# Nanobody substitutions at a mixed-charge site on a CGNR zinc finger protein

The site on this CGNR zinc finger protein from Kribbella posed a problem of mixed chemistry. Acidic residues (D16, D22, E25, E169) shared the surface with arginines (R42, R158), leucines (L24, L39, L170) and a group of cysteines. A binder had to accommodate both kinds of charge while covering the nonpolar patches, across helices as well as loops.

Target sequence: MSRVPTADPLLGFVLDFCNTYDLLEDPPDRLSMPLVARLADRSELPPPGLADDDLERVRAVRNQLYEVFAADSMDAQIGVLNRLFDSYGATPRLVERRSTSAALGTSAPRLAATGGSDPVARLAVASADALARAIAEGAGDRLRTCAGDPCRCVYVDRSKANRQRYCCELCNDRMASAAYRRRKAD

Starting nanobody (VHH), 120 residues: QVQLQESGGGLVQAGGSLRLSCAASGSTSDIKVTGWYRQAPGKEREQVAGIFSDGDTIYADSVKGRFTISRDNDTVYLQMNSLKPEDTAVYYCAASHGFLASSPHHYDYWGQGTQVTVSS

This is the structural model for those sequences.
């Protein structure tokens, strides 16, 4: 049942966007509109059109998206996403699917949730839509938060066994070392 | 899952050159950043260079002008010229599924490391 999600630049962007709040950094919250724009550009996404005055609204979107990764069940993930779609005025649209073959330049469109003219709503809806697609593909249980302490990074479990608990090898090693020391102290 | 294998380390005299290689295998199509880190004895692991999937590069100030990162398919290279004793360290290859590349924990996968020793 569980599948690794299809490669999706927008899903990759959502992971980076959520991880702009990272307890292992100093300062932990590095969100800025230039950073969001740079992440979008590297992901080959359209410029988000965000101004510095949008910062607090964008931070709220990031926190709402994080709840999808932190949810304990698919029903909870669906609830979070549907509230996001409602809050930001999502509408269904057919969008052109980007071809992986440059020679063709055309492919069948896909159904997507899209926002209106407000750049923050567009960001929120596009981000929620990428997570909804991952869940619809059967990858919902692979959207996780790191079990490390301290750590709150979001990640996608891409392992065959679907049992990854930490966002990266370094968090895994750090937590394994701490657990060994606790057992030796007993 | 991605496996990273470094090669090309060794002993070299100050002023000399080495070329490190990092071969990536497995599910590599979704790697956004590959980078080199180094760790000297008693020091924290520090970023040396990184290359993004769009070809953009970043370098630590201490190596700018001397080191060049490049990519050919699934192999990333670090050309190290004008080596100094201060460059002595274990060099690690690392790869990330994301474009946040400012700290070691942003990297999902790590190689075993290769020793570089620069004698004076």
């Amino acid at each position: 049942m569980s599948r690794v999600p299809t490669a999706d630049p927008l899903l990759g962007f959502v992971l980076d966007f959520c991880n702009t709040y990272d307890l292992l950094e100093d300062p932990p919250d590095r969100l800025s509109m230039p950073l969001v724009a740079r992440l979008a550009d590297r992901s080959e996404l359209p410029p988000p059109g965000l101004a510095d005055d949008d910062l607090e609204r964008v931070r709220a979107v990031r926190n709402q998206l994080y709840e999808v990764f932190a949810a304990d069940s698919m029903d909870a993930q669906i609830g979070v996403l549907n509230r996001l779609f409602d809050s930001y005025g999502a509408t269904p649209r057919l969008v052109e699917r980007r071809s992986t073959s440059a020679a063709l330049g055309t492919s069948a469109p896909r159904l997507a949730a899209t926002g209106g003219s407000d750049p923050v709503a567009r960001l929120a809806v596009a981000s929620a839509d990428a997570l909804a697609r991952a869940i619809a593909e059967g990858a919902g249980d692979r959207l996780r938060t790191c079990a490390g302490d301290p750590c709150r990074c979001v990640y996608v479990d891409r392992s065959k066994a679907n049992r990854q608990r930490y966002c990266c090898e370094l968090c895994n090693d750090r937590m394994a070392s701490a657990a060994y020391r606790r057992r030796k102290a007993d | 899952q991605v496996q990273l294998q470094e090669s090309g380390g060794g002993l070299v005299q100050a002023g000399g050159s080495l070329r490190l290689s990092c071969a990536a295998s497995g599910s590599t199509s979704d790697i956004k950043v590959t980078g080199w880190y180094r760790q000297a004895p008693g020091k924290e692991r520090e970023q040396v260079a990184g290359i993004f999937s769009d070809g953009d590069t970043i370098y630590a100030d201490s190596v700018k002008g001397r080191f060049t990162i490049s990519r050919d398919n699934d192999t990333v290279y670090l050309q190290m010229n004008s080596l100094k004793p201060e460059d002595t360290a274990v060099y690690y290859c690392a790869a990330s599924h994301g474009f946040l590349a400012s700290s070691p924990h942003h990297y999902d996968y790590w190689g075993q490391g290769t020793q570089v020793t620069v004698s004076s």

All structures and binding outcomes here came from computed predictions of the interface, and none was measured. Residues are numbered sequentially along each chain, not by an antibody scheme.

In the starting model, the binder's CDR2 gathered F52, D54 and D56 around target R42, and D30 of CDR1 formed a salt bridge with target R158. CDR3 lay across the target's D16, D22 and E25, while framework residue W110 met target E169 and L170. Every round substituted binder residues in the template, meaning the best design so far, and was compared with it.

## Round 1: H97D and H105Q

Both histidines sat in CDR3. H97 rested against target R158, and H105 hydrogen-bonded to target D22 while also touching L24 and E25.

The variant ranked far lower, and the template was kept. No reliable binding pose emerged, so there were no new contacts to read. Removing the rings may have cost packing at separate parts of the site, but the loss could not be assigned to either substitution.

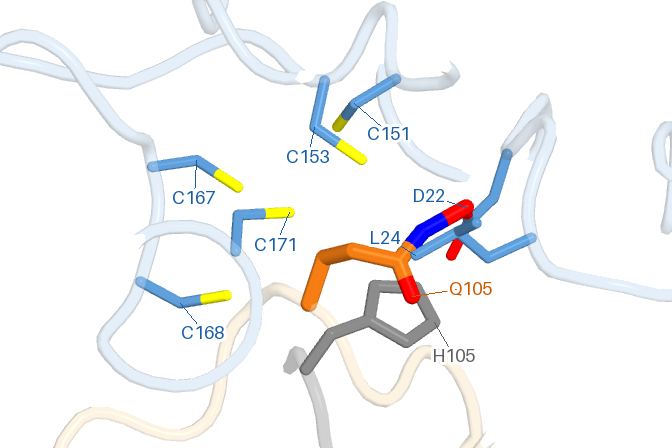
H105Q is shown with the old side chain in gray, the new one in orange and target residues, including D22, L24 and nearby cysteines, in blue. These views use one predicted model apiece and draw its polar contacts as dashes; the text counts only contacts that most of the models share.

## Round 2: F52Y

F52, in CDR2, lay against target R42, the arginine that also paired with binder D54 and D56.

Predicted affinity was essentially unchanged, and the substitution was not adopted. Y52 made the same contact with R42, and binder L100 picked up target T20 and L35. Either aromatic ring can lie against an arginine, and the added hydroxyl apparently contributed little.

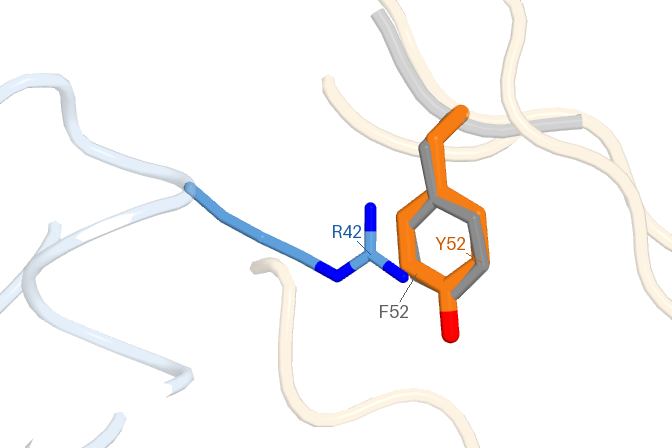
F52Y is shown beside target R42.

## Round 3: G98M and Y107F

These CDR3 residues had only marginal contacts, G98 with target D16 and Y107 with target C168.

The pair scored below the template and was dropped. M98 reached target L15, D16 and N19, while F107 only grazed C168 and E169. Binder L100 gained T20, but the hydrogen bond between the backbone of binder W110 and target E169 disappeared. Filling the space beside the glycine may have displaced the loop, although Y107F could also have been responsible.

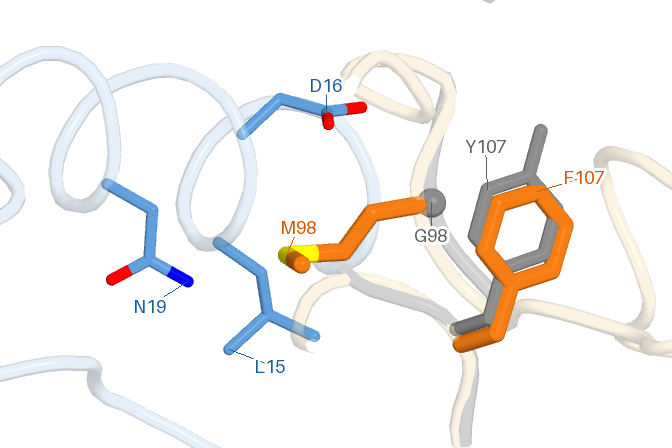
G98M and Y107F are shown with target L15, D16 and N19.

## Round 4: F52Y and A101I

The tyrosine substitution at the R42 contact returned, this time with a change to A101, a CDR3 residue that had no consistent contact with the target.

This design was a better predicted binder and became the template, carrying both substitutions forward. Y52 still lay against R42, and binder L100 gained target T20, as it had in round 2. Since F52Y alone had been neutral, the gain pointed to A101I, at least alongside Y52. Yet I101 made no lasting target contact either, so the contacts did not explain the result. A β-branched side chain might have steadied the loop.

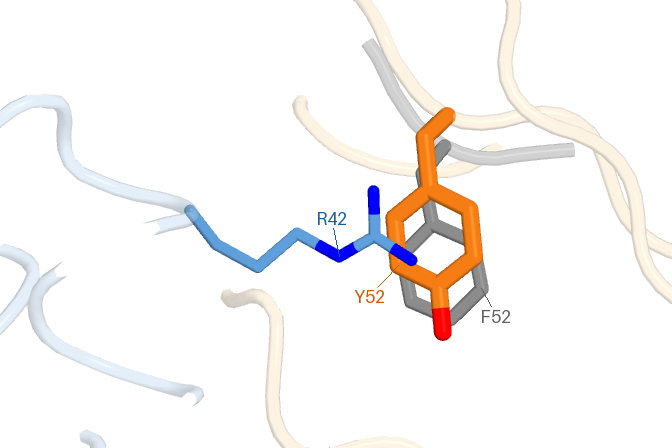
F52Y, one of this round's substitutions, is shown with target R42.

## Round 5: F99W

F99, in CDR3, hydrogen-bonded through its backbone to target D16 and set its ring against target R42 and S43.

Predicted affinity fell, so phenylalanine stayed. W99 preserved the backbone bond and the R42 contact but lost S43. Elsewhere, binder L100 gained target L35 and binder H105 lost target E25. The larger indole probably fitted this helical surface less well than a phenyl ring.

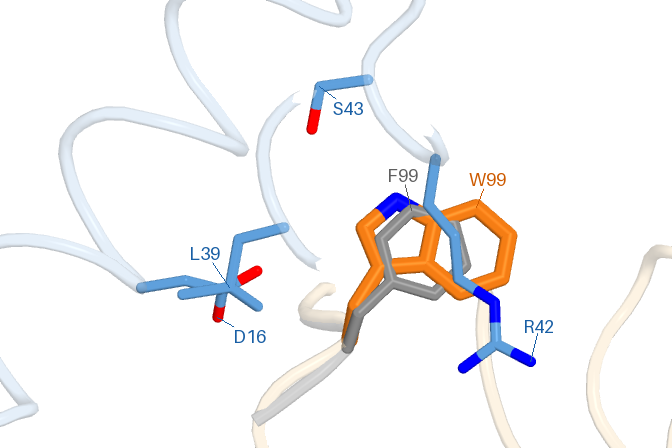
F99W is shown among target D16, L39, R42 and S43.

## Round 6: H105Y

Binder H105 supplied a hydrogen bond to target D22 and sat against the loop containing L24 and E25.

The variant ranked about level with the template, which remained in place. Y105 gave up D22 and E25, retained L24, and reached target C168, L170, C171 and R174. Binder L100 and S103 added packing with target L35 and E25, respectively. Broader ring contact seemed to compensate for the missing hydrogen bond without yielding a net gain.

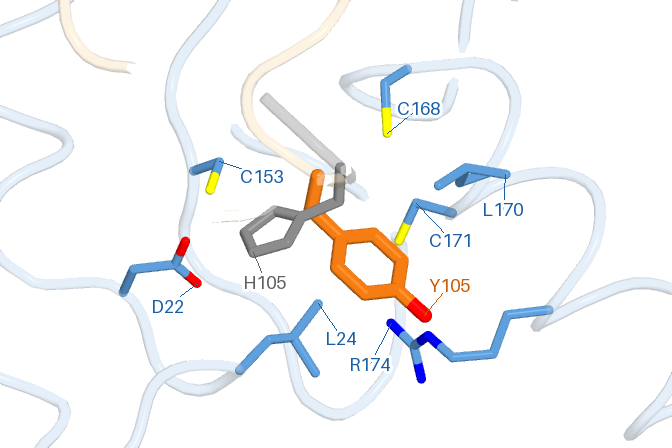
H105Y is shown with target D22, L24, C168, L170, C171 and R174.

## Round 7: F99I and S102G

Within CDR3, F99 covered target R42 and S43 and made its backbone bond to D16, while S102 hydrogen-bonded to target E25.

The design was predicted to bind far worse and was discarded. I99 kept the backbone bond and touched L39 and R42, but not S43. G102 only brushed E25 and R30. Binder P104 and H105 gained contacts around target L170, C153 and C168, while H105 lost E25 and binder D30 lost its salt bridge to R158. Losing the ring, losing the serine hydroxyl or loosening the loop with glycine could each have contributed.

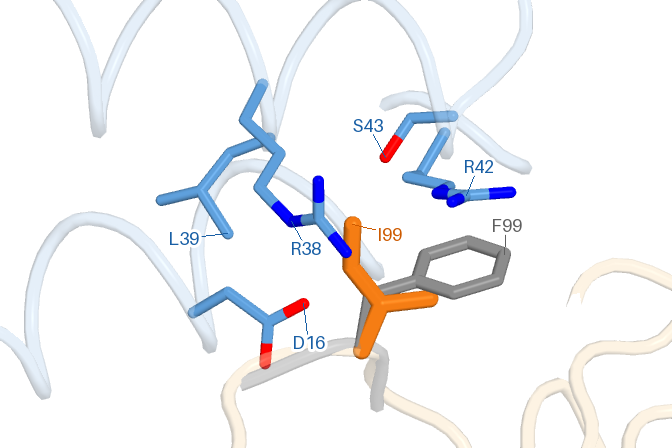
F99I is shown with target D16, R38, L39, R42 and S43.

## Round 8: D108H

D108, near the end of CDR3, made only slight contact with target C167.

Predicted affinity rose, and H108 joined Y52 and I101 in the template. The new residue formed a backbone-to-backbone hydrogen bond with target E169, while binder L100 lost T20. Because that bond involved the main chain, the side chain's role was probably indirect. Removing a negative charge near E169 may have let the two backbones approach each other.

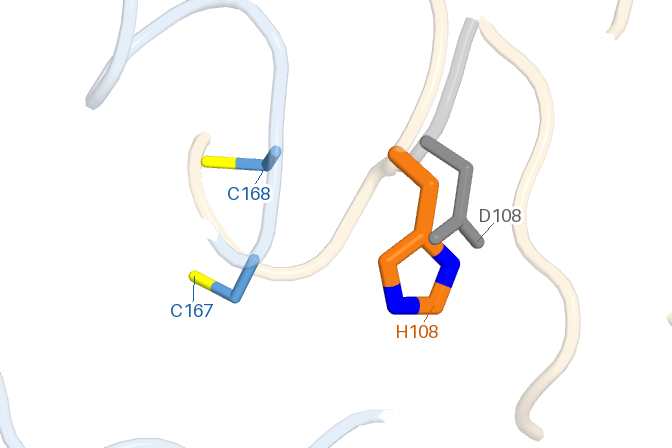
D108H is shown beside target C167 and C168.

## Round 9: Y52D and L100H

Y52 in CDR2 lay against target R42. L100 in CDR3 touched target D16 and N19 and hydrogen-bonded to D16 through its backbone.

The variant scored far below the template and was set aside. It could not be placed on the target with confidence. Aspartate traded a ring for yet another acid beside binder D54 and D56, and histidine put a polar ring where leucine had fitted. Either change might have undermined the interface.

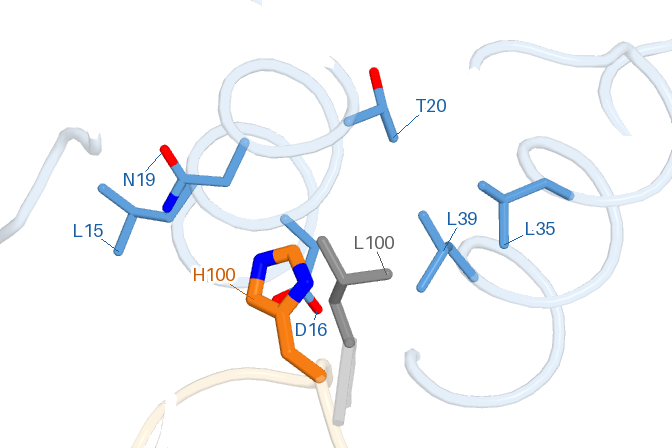
L100H is shown, with the variant laid onto the earlier design's pose, near target D16, N19, L35 and L39.

## Round 10: H105K

This round returned to binder H105, with its hydrogen bond to target D22 and its contacts with L24 and E25.

The lysine variant was a far poorer predicted binder, and histidine was retained. K105 formed a salt bridge with D22 and still touched L24, though no longer E25. Together with the tolerated tyrosine, this suggested that a flat ring mattered more here than charge pairing. A flexible lysine also pays for shedding water and becoming ordered, which a salt bridge may not repay.

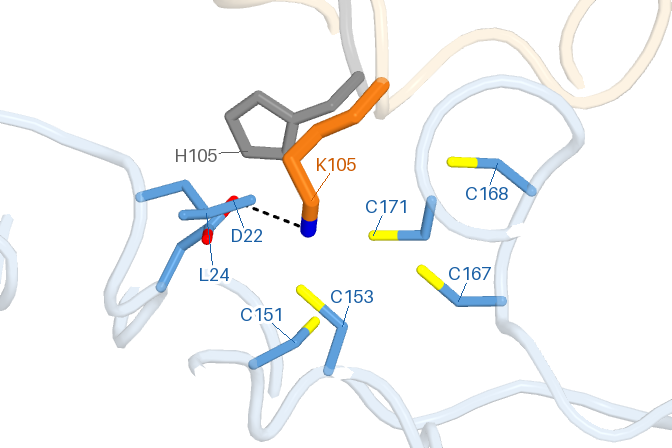
H105K is shown with target D22, L24 and nearby cysteines, including C153 and C171.

## Round 11: G98L and H108D

Binder G98 grazed target D16, and H108 held the backbone bond with target E169. The second substitution restored the starting aspartate.

The combination ranked lower and was not carried forward. L98 contacted target L15 and D16, and binder L100 regained T20. D108 lost the backbone bond and merely skimmed C167, C168 and E169. Given round 8, the reversion could have accounted for the decline by itself, leaving the leucine's effect uncertain.

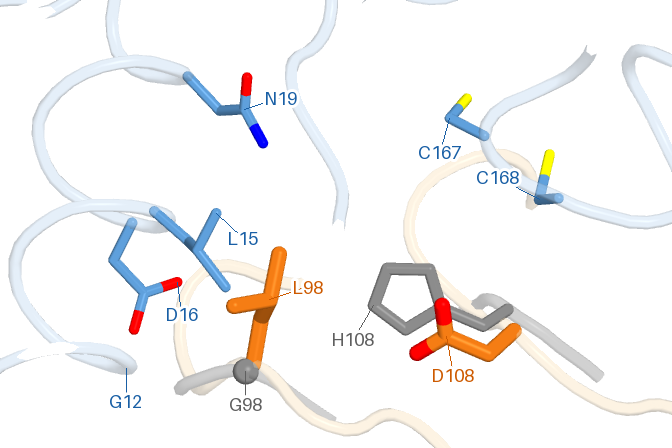
G98L and H108D are shown with target L15, D16, C167 and C168.

## Round 12: L100R and Y109S

L100 sat against target D16 and N19, with its backbone bonded to D16. Y109, also in CDR3, rested on target E169.

Predicted affinity fell sharply, leaving the template unchanged. R100 formed a salt bridge with D22 and a hydrogen bond to the N19 backbone, but the backbone bond to D16 was gone. S109 hardly reached E169. Binder Q1, H97 and H105 also lost their contacts with target S159, R158 and E25, respectively. The new polar bonds apparently could not offset this wider loosening, which either substitution may have caused.

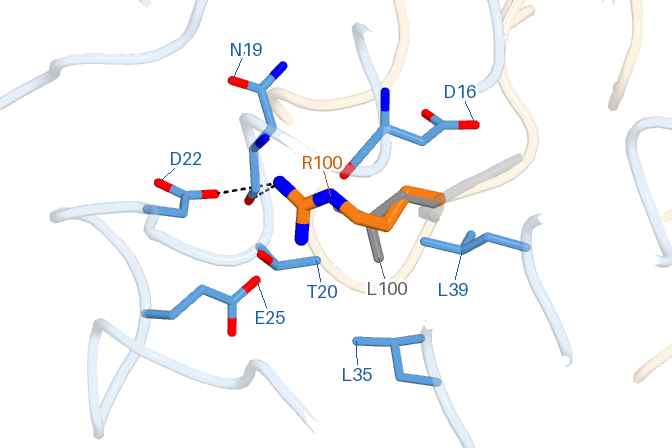
L100R is shown with target D16, N19, D22 and L39.

## Round 13: H97Y and P104L

In CDR3, H97 lay against target R158, and P104 made glancing contact with target L170.

The design scored about the same as the template and did not replace it. Y97 maintained the R158 contact, L104 remained at the fringe of L170, and binder Q1 lost target S159. Unless opposing effects cancelled, another ring could serve at 97, and a leucine at 104 added little.

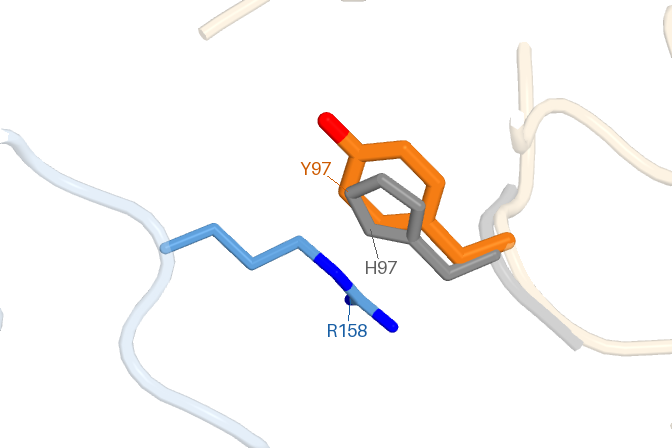
H97Y is shown beside target R158.

## Round 14: H97E

The histidine lying against target R158 was next replaced on its own, by glutamate.

This variant was predicted to bind worse, so H97 stayed. E97 both touched R158 and formed a salt bridge with it. That arginine already had binder D30 as a partner, so a second acid may have offered less than the ring it replaced. This reading also fitted the earlier variants containing Y97 and D97, although each carried another substitution.

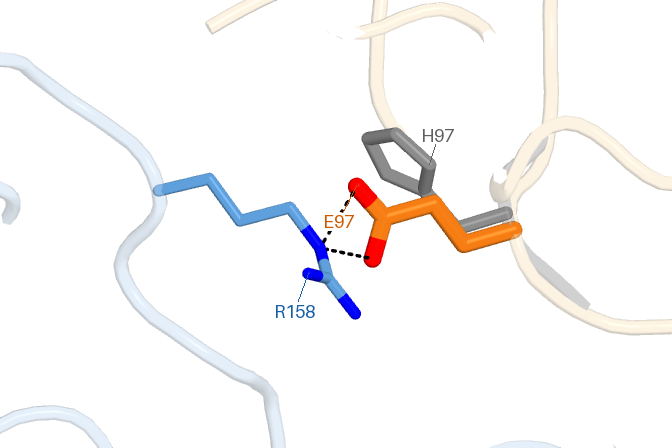
H97E is shown with target R158.

## Round 15: Y52I and L100N

Binder Y52 presented its ring to target R42, while L100 contacted target D16 and N19 and made its backbone bond to D16.

The pair scored below the template and was not kept. I52 still touched R42. N100 preserved the D16 bond and added hydrogen bonds to the backbones of D16 and N19. Binder S103 gained packing with E25, but F99 lost S43 and H105 lost E25. Extra hydrogen bonds may have been a poor exchange for leucine's nonpolar bulk, though the missing ring at 52 was an equally possible cause.

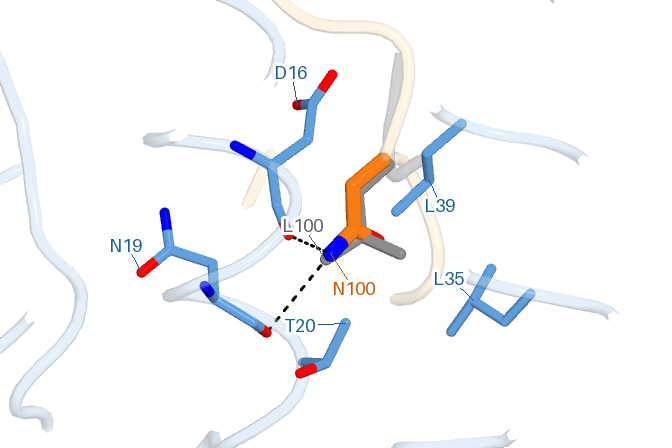
L100N is shown among target D16, N19, T20, L35 and L39.

## Round 16: G98K

Binder G98, which only skimmed target D16, was replaced by a long, positively charged residue.

The result was a far poorer predicted binder, and glycine remained. No dependable pose was obtained, despite the nearby acid. This isolated change, consistent with the methionine and leucine variants, suggested that position 98 had little tolerance for a large side chain or needed glycine's backbone freedom.

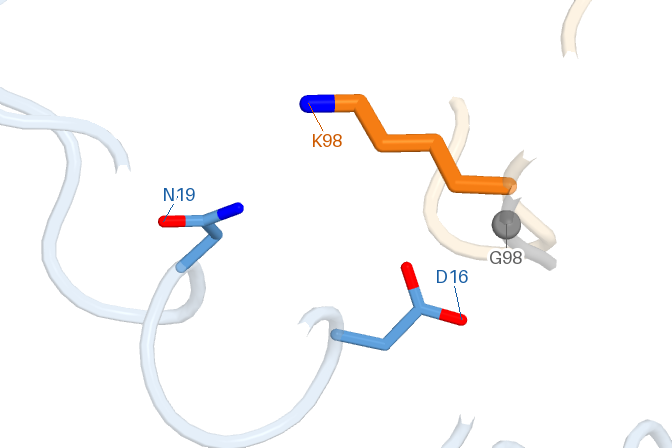
G98K is shown near target D16 and N19.

## Round 17: K32Y and H106S

K32, in CDR1, had no persistent target contact. H106, in CDR3, hydrogen-bonded to target D22.

The design ranked higher and became the template with both substitutions. Y32 hydrogen-bonded to the backbone of target D8 and lay against P9. S106 gave up the D22 bond and only grazed R30. Binder D30 gained packing with target A7 and R158, and F99 reached P9, whereas L100 lost N19 and H105 lost E25. Extending the interface toward the target's N-terminus was a plausible source of the gain, but neither substitution was tested alone.

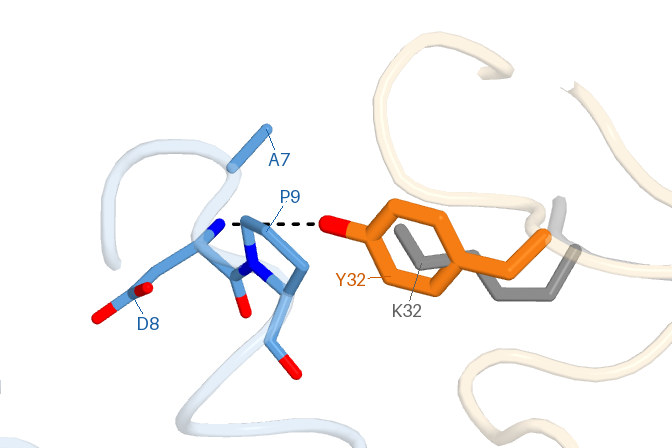
K32Y is shown with target A7, D8 and P9.

## The final design

The best design overall carried K32Y, F52Y, A101I, H106S and D108H. It ranked far above the starting nanobody, and its interface was predicted with confidence.

Final sequence: QVQLQESGGGLVQAGGSLRLSCAASGSTSDIYVTGWYRQAPGKEREQVAGIYSDGDTIYADSVKGRFTISRDNDTVYLQMNSLKPEDTAVYYCAASHGFLISSPHSYHYWGQGTQVTVSS

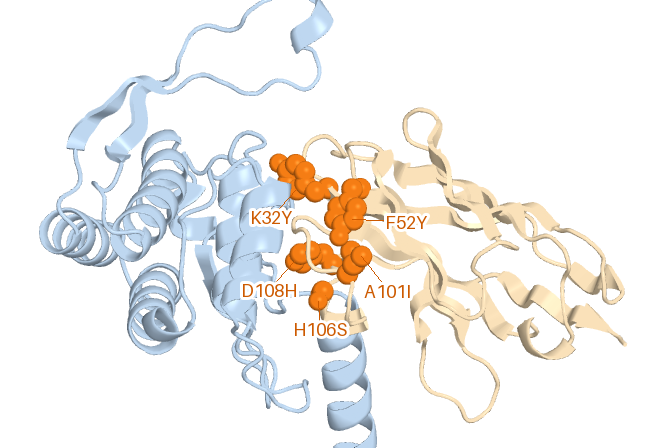
The whole final complex is shown with the target in pale blue, the binder in pale orange and the side chains that differ from the start as orange spheres.

## What this target wants from a binder

The predictions favored meeting each target arginine with both a ring and acidic partners: binder Y52 (or phenylalanine), D54 and D56 at R42, and H97 and D30 at R158. Along the target's D16 helix, they favored glycine at binder position 98, phenylalanine at 99 and probably leucine at 100, with the backbones of 99 and 100 bonding to D16. Near target D22 and L24, position 105 suited a ring, histidine or tyrosine, while binder S103 supplied a hydrogen bond to E25.

At target E169, the models favored backbone hydrogen bonds from binder H108 and W110, with Y109 alongside. Isoleucine at 101 appeared to help indirectly, and Y32, introduced together with S106, extended the interface to target D8 and P9.

The predictions disfavored lysine at binder positions 98 and 105, acids at 97 and 108, and tryptophan at 99. Polar replacements at 100 also fared poorly, though always alongside another change. Every variant whose new side chain formed a salt bridge ranked lower, so the models favored preserving ring contacts and backbone bonds over adding opposite charges.